Designing an antibody Fv against a Campylobacter PemK/MazF toxin

The target is a PemK/MazF family toxin from a type II toxin-antitoxin system of Campylobacter upsaliensis: MILTRQGEIWLVNFYPSVGSEIQKLRPAVIVDDDSLATKMQNIRFIIPITSWRDKFDKHKAFIKIDSNQANGLSNTSAFSIKQAKYASLTRFHKKIGFVEQDLIIKLHERFIYFLNPYLKIVDSRFN

The starting Fv (chains numbered sequentially, with heavy residues marked H:, light residues L: and target residues unprefixed): VH: QVQLQQSDAELVKPGASVKISCKASGYTFTDDDMHWAKQKPEQGLEWIGYIDPKDGETKYNEKFKGKATLTADKSSSTAYMQLNSLTSEDSAVYFCKRENTDHWGQGTTLTVSS VL: DIQMTQSPASLSVSVGETVTITCRASENVRYTLAWYQQKQGKSPQLLVYAIDILVDGVPSRFSGSGSGTQYSLKINSLQSEDFGSYYCQHNPGDLITFGGGTRLEIK

Predicted structure:
């Protein structure tokens, strides 16, 4: 039983190989709500993380993140928003770090943009 | 089945240029970067750089800037490495390798001899 | 650039012995440390990635360990097919570095 929390970064196997494809471990961040995740489903919603490329600059499908001790990343990286997916916990190999709630909120907002870009900011009376 | 088939061994004179090919099959060529490495006897492996076949973006080890030029042809699923101004120090086996996998080409031996 | 210093450069050992090969990085390489085996005339083959995760099909006599700047590949009860060259690699996704290699010879 693997215990996981929103904001954790794990090495995840993205190629479920039945043969020669055996090492596509990539870092990914867990972004779904902990209270809504259930043990019986054994899945989490993740966003893959890839090495930063200059071509990602100004591209809404990517959010840049610098490596640091807390997130455990080895280089400047990017969240690949459009590649977000559910993944089985059986694909999770190693926790390497985590990111703060402010970044999780930013990732959620960028998802909303791709799901429905016409959504408005909710009532600013709470600022 | 994934295969990376490299071009045949080359024997060239100093000052010439050579272009080594790496033909990919068994996967979608544009999905992963193609990396290149150099191996001289007694000196081990050196990373040269990579190319993203999707758009031609490259990154090079500083030691190989100006020496190596990486290109890719999507229509033939083939990556290329050109080596310029060859000297005896360029004599080595050169490998292509698929990003984040253990798929390597068989190696291309380059011999630079006067 | 991160530099990888591998030792020993060569080692003569008998079948059945235990071997440890070490790799020192000039900086903390976190999880992006791998080990390759290369037989004479062949392409390198991945044994261990992310420090300590064995590739499927690699015998359990191989193990990787380490953290920070110090890493090791251990081969317990060495077999005849284990002779060859071994390389550590740092691969953070952009600037890849290899160790200088260790030649493992019979005897």
């Amino acid at each position: 039983m693997i215990l996981t929390r929103q904001g954790e970064i794990w090495l995840v196997n993205f190629y479920p190989s039945v043969g020669s494809e055996i090492q596509k471990l990539r870092p990914a961040v867990i972004v779904d709500d902990d209270s809504l995740a259930t043990k019986m489903q054994n899945i989490r919603f993740i966003i893959p993380i890839t090495s930063w490329r200059d071509k990602f600059d100004k591209h809404k499908a990517f959010i840049k993140i610098d490596s640091n001790q807390a997130n455990g990343l080895s280089n400047t990286s990017a969240f690949s928003i459009k590649q977000a997916k559910y993944a089985s916990l059986t694909r999770f190999h190693k926790k390497i770090g985590f990111v703060e709630q402010d970044l999780i909120i930013k990732l959620h907002e960028r998802f909303i943009y791709f799901l429905n870009p016409y959504l408005k900011i909710v009532d600013s009376r709470f600022n | 089945q994934v295969q990376l088939q490299q071009s045949d061994a080359e024997l060239v004179k100093p000052g010439a240029s050579v272009k080594i090919s790496c033909k990919a099959s068994g996967y979608t060529f544009t999905d992963d970067d193609m990396h290149w490495a150099k191996q001289k006897p007694e000196q081990g492996l050196e990373w040269i750089g990579y190319i993203d076949p999707k758009d031609g973006e490259t990154k090079y080890n500083e030691k190989f800037k100006g020496k190596a030029t990486l290109t890719a042809d999507k229509s033939s699923s083939t990556a290329y490495m050109q080596l310029n101004s060859l000297t005896s120090e360029d004599s080595a086996v050169y490998f292509c390798k698929r990003e984040n996998t253990d798929h390597w080409g068989q190696g291309t031996t380059l011999t630079v001899s006067s | 650039d991160i530099q990888m210093t591998q030792s020993p450069a060569s080692l003569s050992v008998s079948v059945g012995e235990t071997v440890t090969i070490t790799c020192r990085a000039s900086e903390n390489v976190r999880y992006t440390l791998a080990w390759y085996q290369q037989k004479q005339g062949k392409s390198p083959q991945l044994l261990v990635y992310a420090i300590d995760i064995l590739v499927d099909g690699v015998p359990s006599r191989f193990s990787g360990s380490g953290s920070g700047t110090q890493y090791s590949l251990k081969i317990n009860s060495l077999q005849s097919e284990d002779f060859g060259s071994y390389y550590c690699q740092h691969n953070p996704g952009d600037l890849i570095t290899f160790g200088g290699g260790t030649r493992l010879e019979i005897k």

All structures here are computer models, and the effects on binding are predicted from them, not measured.

Design 1. Problem: L:V55A trims a CDR-L2 valine that rests against the target's I22. Does it weaken or strengthen the predicted association? Solution: It does neither, so the starting design remains the baseline. Alanine makes no lasting contact, which suggests that this small hydrophobic contact contributes little.

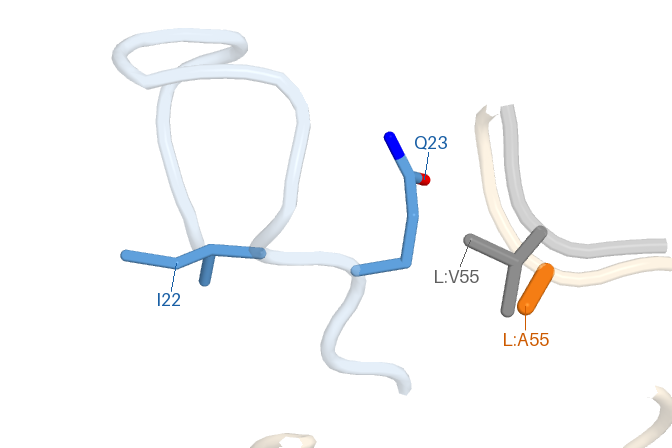
L:V55A near I22 and Q23, with the old side chain in gray, the new one in orange and target residues in blue. Throughout, dashed lines are the polar contacts of just the one model drawn; some don't hold up in repeat predictions, and the text doesn't count them.

Design 2. Problem: L:Y31T replaces a CDR-L1 tyrosine lying against L11 and I96. Should it raise or lower binding relative to the baseline? Solution: Lower it sharply, by prediction. No reliable pose emerges. Threonine is probably too short to reach the hydrophobic patch that the ring covers.

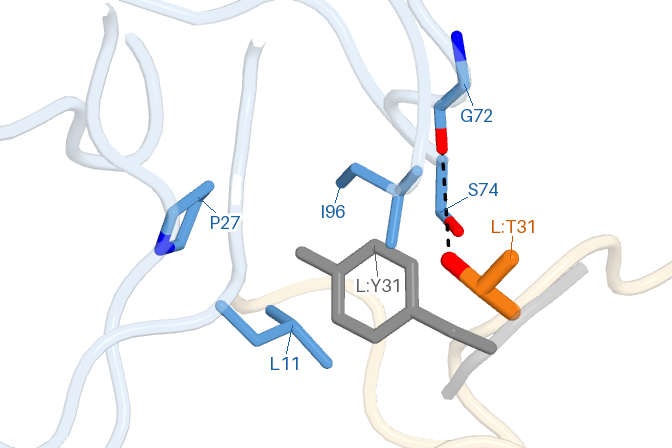
L:Y31T with L11, P27 and I96.

Design 3. Problem: L:T32N changes a CDR-L1 threonine that touches and hydrogen-bonds to S74. Where does it land relative to the baseline? Solution: Far below it in predicted binding, with no trustworthy pose. Asparagine can also form hydrogen bonds, but its different reach and shape may fit poorly against S74.

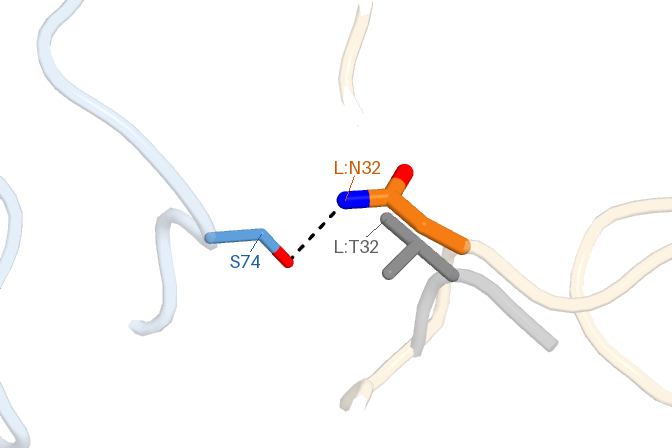
L:T32N beside S74.

Design 4. Problem: L:V29N puts a polar side chain at a CDR-L1 position that only grazes S74. Is it likely to harm binding? Solution: No, it is likely neutral, and the baseline stays. Asparagine also just brushes S74. L:T32 loses its S74 contacts while L:Y31 gains one with L73, perhaps an even trade.

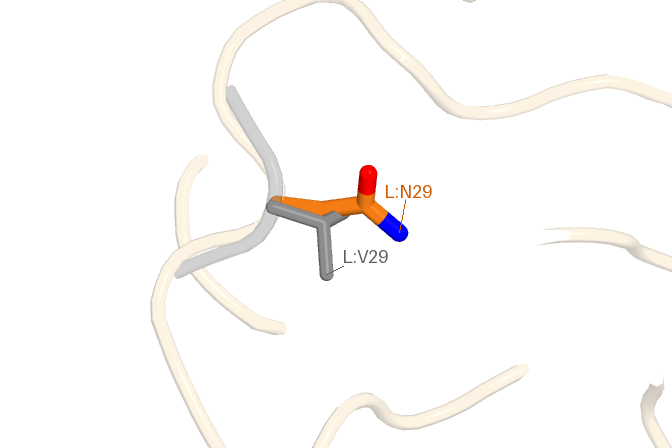
L:V29N, with no target residue near enough to draw.

Design 5. Problem: H:N100D/L:Y31Q changes a CDR-H3 asparagine touching K24 and the tyrosine covering L11 and I96. Does the pair weaken or strengthen the modelled association? Solution: It does neither and is not kept. L:Q31 still reaches I96 and hydrogen-bonds to K94. H:D100 and H:E99 form salt bridges with R26, and H:H103 meets Y15 and I22. These gains may offset the lost ring, though the two mutations' effects cannot be separated.

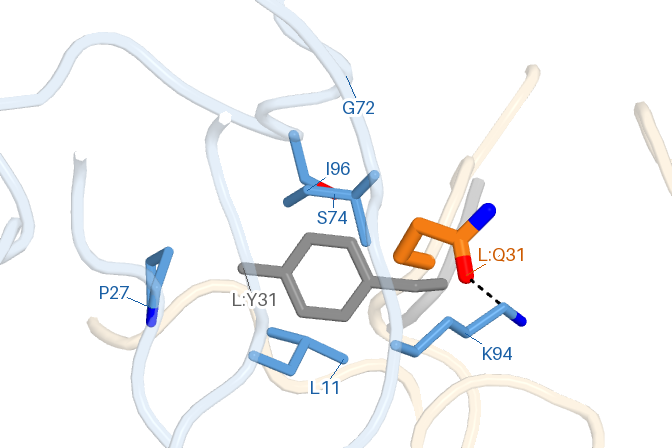
L:Y31Q with L11, K94 and I96.

Design 6. Problem: L:Y31R swaps the same tyrosine over L11 and I96 for arginine. Would binding be expected to rise or fall? Solution: Fall, and steeply. The binder cannot be placed with confidence. Unlike glutamine, arginine brings a positive charge, which plausibly suits neither the hydrophobic patch nor nearby K94.

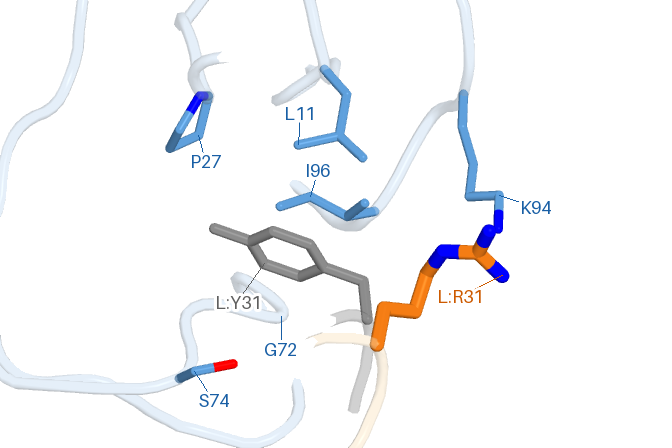
L:Y31R overlaid on the baseline pose, with L11, K94 and I96.

Design 7. Problem: H:D52Y replaces a CDR-H2 aspartate that forms a salt bridge with K55. Where does this variant stand against the baseline? Solution: Far below it, the prediction says. The pose is uncertain, but losing the charge pair and adding a bulky ring are both plausible causes.

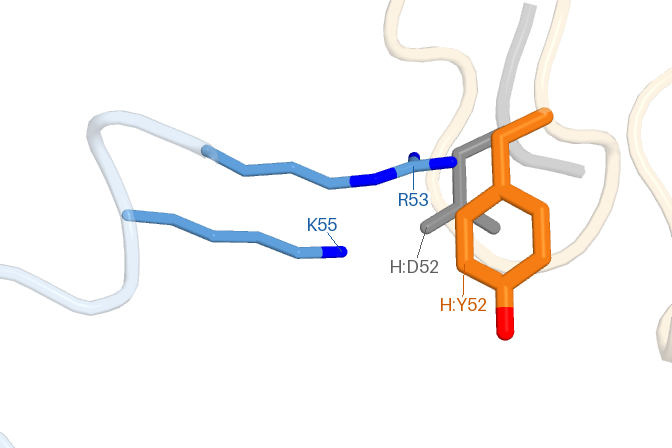
H:D52Y beside R53 and K55.

Design 8. Problem: H:R98Y replaces a CDR-H3 arginine that scarcely reaches Y15. Is it likely to hurt binding? Solution: No, it is predicted to help, and it joins the baseline. The tyrosine has no stable target contact, but the pose shifts. H:D32 moves its salt bridge from K24 to R26, H:E99 gains a backbone hydrogen bond to K24, and L:R30 loses its bond to L73. Removing a positive charge near this basic loop may help, although H:K97 now sits close to the like-charged K24.

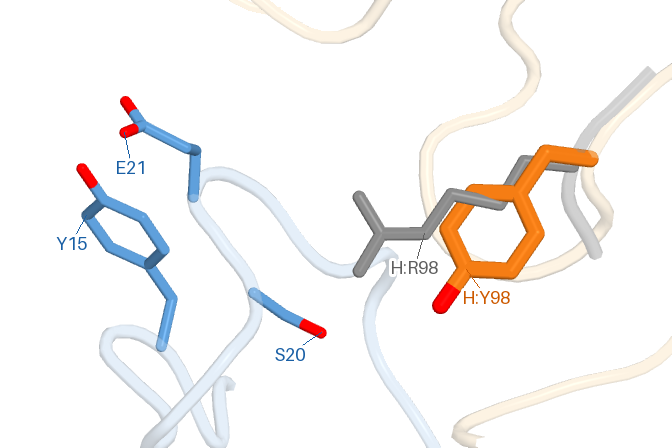
H:R98Y with Y15, S20 and E21.

Design 9. Problem: H:N100L changes a residue whose backbone now hydrogen-bonds to the backbone of K24. Is the computed association weaker or stronger? Solution: Neither, so asparagine stays. Leucine keeps that bond and adds contact with Y15. A main-chain interaction may explain why the position tolerates different side chains.

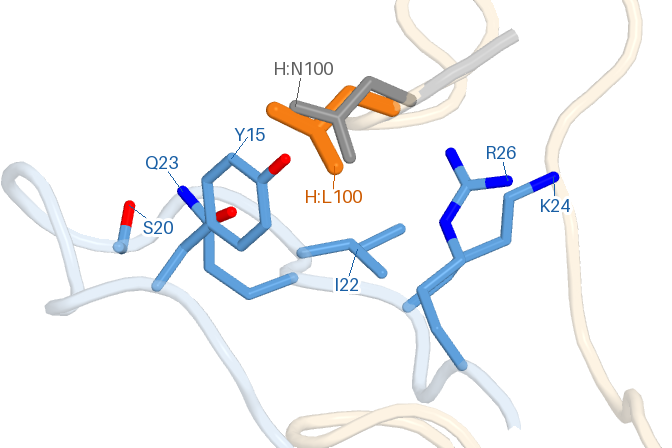
H:N100L with Y15, K24 and R26.

Design 10. Problem: L:D52R reverses the charge of a CDR-L2 aspartate paired with K94. Should that raise or lower binding? Solution: Predicted binding drops a long way, and no dependable pose is found. The likely reason is that attraction to K94 becomes repulsion.

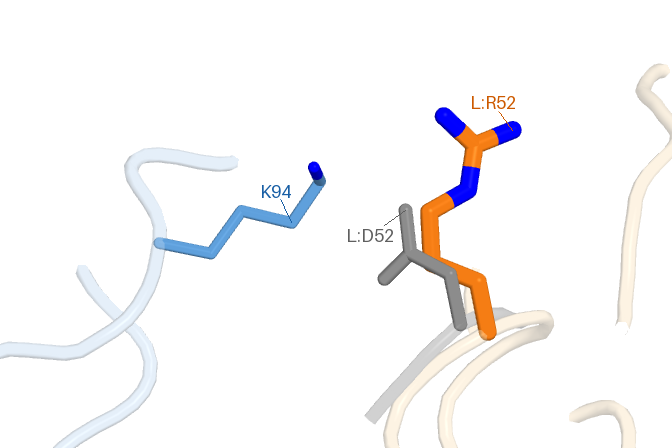
L:D52R beside K94.

Design 11. Problem: H:D33E/L:D52W alters two salt-bridging aspartates, one in CDR-H1 facing R53 and the other facing K94. Where does the pair land relative to the baseline? Solution: Far below it in predicted binding, with the pose unresolved. Tryptophan cannot replace the charge opposite K94, and the longer glutamate may be misaligned with R53. Either or both could be responsible.

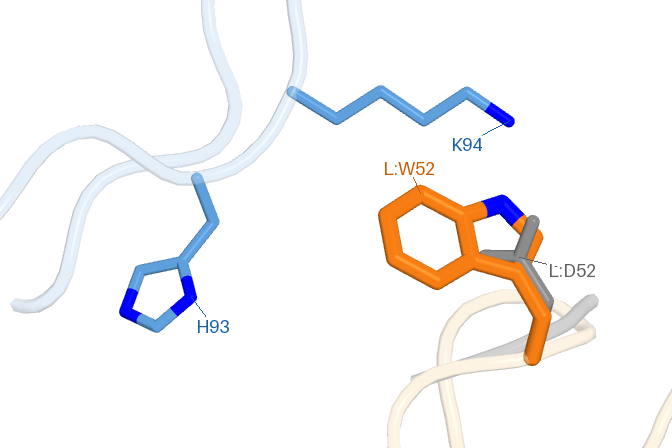
L:D52W with the target's H93 and K94.

Design 12. Problem: L:R30L replaces a CDR-L1 arginine that lies against N68 and G72 and hydrogen-bonds to the N68 backbone. Is harm to binding likely? Solution: Yes, a large loss is predicted, with no convincing pose. Leucine's side chain cannot donate hydrogen bonds, which this loop's exposed backbone seems to favor.

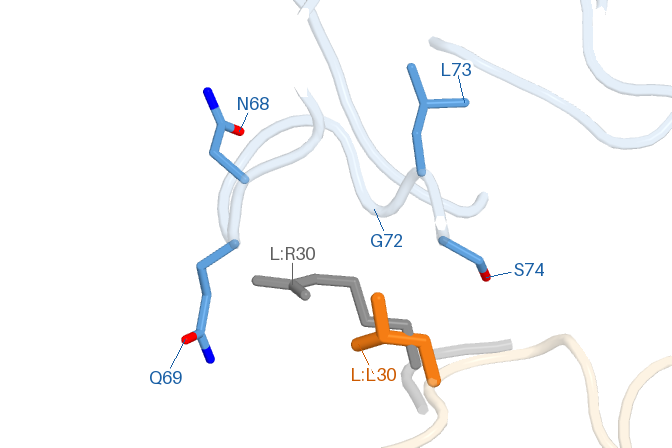
L:R30L with N68, G72 and L73.

Design 13. Problem: H:E57D shortens a CDR-H2 glutamate that contacts R53 and forms a salt bridge with K55. Does it weaken or strengthen the predicted association? Solution: It strengthens it and is carried forward. Aspartate touches K55 without the salt bridge, so local contacts do not explain the gain. New hydrogen bonds elsewhere, from H:V2 to E21 and L:R30 to L73, may contribute.

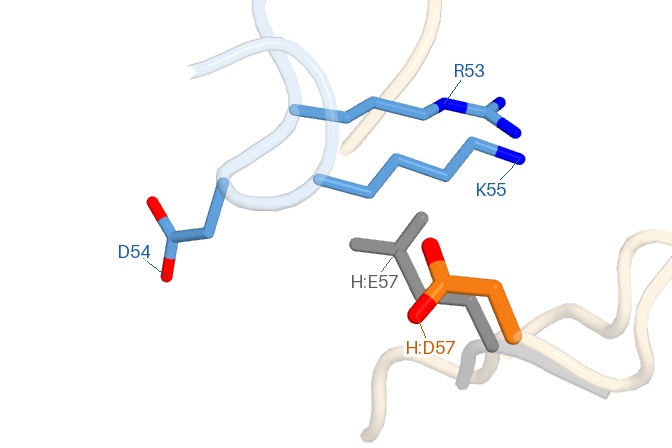
H:E57D with R53, D54 and K55.

Design 14. Problem: L:R30K/L:P92G changes the arginine now bonded to the L73 backbone and a CDR-L3 proline that touches N75 and bonds through its backbone to S51. Would binding be expected to rise or fall? Solution: Fall, most likely. Lysine bonds to the N68 and L73 backbones, and glycine to S51 and N75. However, L:T32 loses its bond to S74, and H:E99 and H:D102 each lose an interaction with K24. A smaller cationic group or a more flexible loop may unsettle the fit.

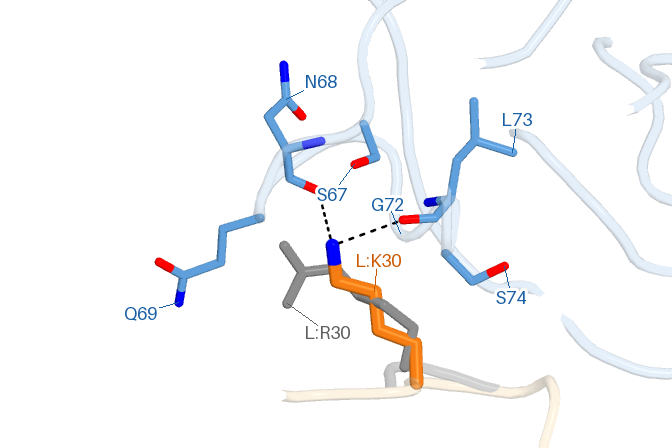
L:R30K with N68, G72, L73 and S74.

Design 15. Problem: H:Y50R/H:D57T replaces a CDR-H2 tyrosine that leans on and hydrogen-bonds to R53, plus the aspartate touching K55. Where does it rank against the baseline? Solution: Below it in predicted binding. H:R50 sits close to R53, threonine barely reaches R53 and K55, and light-chain bonds to L73 and N75 disappear. Both mutations make the loop less negative, probably a poor match for this basic patch.

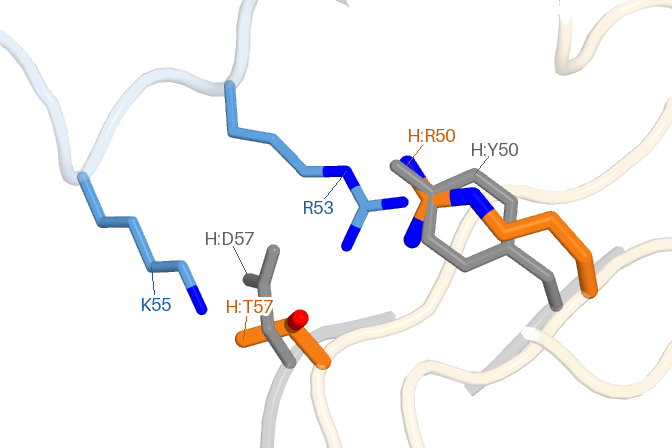
H:Y50R/H:D57T beside R53 and K55.

Design 16. Problem: H:T101I/L:R30W changes a CDR-H3 threonine touching I22 and the arginine lying along G72, L73 and S74. Is it likely to be harmful? Solution: Yes, severely so in the prediction. Isoleucine contacts E21 instead, and tryptophan rests on Q69 and S74 without bonding to L73. Hydrogen bonds from H:V2, H:E99 and L:T32 also go. Losing the arginine may matter, as in design 12, but neither mutation is isolated here.

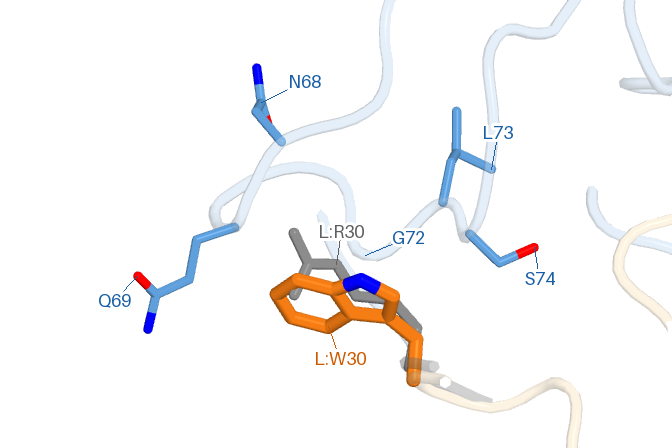
L:R30W with Q69, L73 and S74.

Design 17. Problem: L:A50Y/L:V55I enlarges two CDR-L2 residues, an alanine whose backbone bonds to K94 and the valine against I22. Does the modelled association weaken or strengthen? Solution: It strengthens, and both mutations are kept. Tyrosine covers L11 and L25, taking over the L25 packing from L:Y49, and hydrogen-bonds to the L25 backbone. Isoleucine stays against I22. Fuller hydrophobic coverage is a plausible cause, though the credit belongs to the pair.

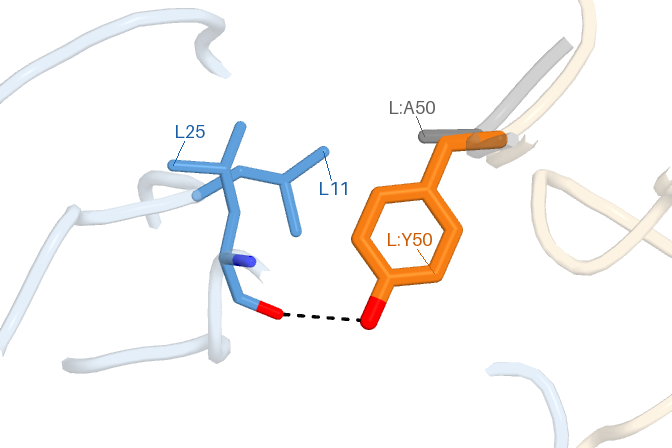
L:A50Y with L11 and L25.

The best design carries H:E57D/H:R98Y/L:A50Y/L:V55I and is predicted to bind far better than the start, with a confidently modelled interface: VH: QVQLQQSDAELVKPGASVKISCKASGYTFTDDDMHWAKQKPEQGLEWIGYIDPKDGDTKYNEKFKGKATLTADKSSSTAYMQLNSLTSEDSAVYFCKYENTDHWGQGTTLTVSS VL: DIQMTQSPASLSVSVGETVTITCRASENVRYTLAWYQQKQGKSPQLLVYYIDILIDGVPSRFSGSGSGTQYSLKINSLQSEDFGSYYCQHNPGDLITFGGGTRLEIK

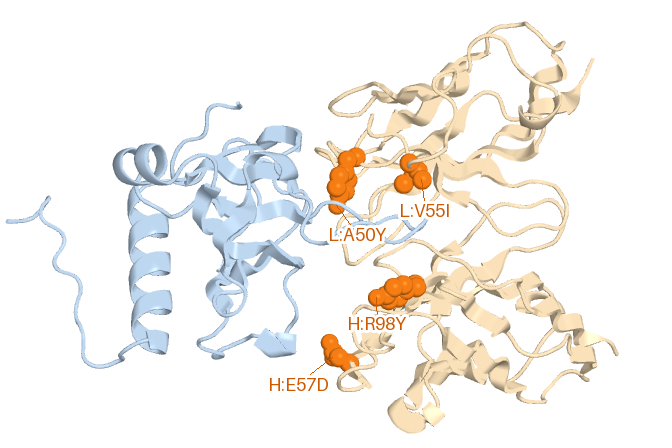
The final complex, with the target in pale blue, the binder in pale orange and the mutated side chains as orange spheres.

The predictions favor a binder that meets this target's basic residues with acids: H:D33, H:D52 and H:D55 around R53 and K55, H:E99 and H:D102 at K24, and L:D52 at K94. They also favor tyrosines, with H:Y50 against R53, and L:Y31 and L:Y50 over the hydrophobic patch of L11, L25 and I96. The loop from G72 to N75 is best served by the hydrogen-bond donors L:R30 and L:T32, with L:P92 alongside. H:Y98 and H:D57 appear to help indirectly, while L:V29, L:I55 and H:N100 occupy more forgiving positions.

The changes to avoid, by these predictions, are adding positive charge near R53 or K94, trading salt-bridging aspartates for bulky rings, putting a short or cationic residue in place of L:Y31, swapping L:T32 for asparagine, and making L:R30 hydrophobic.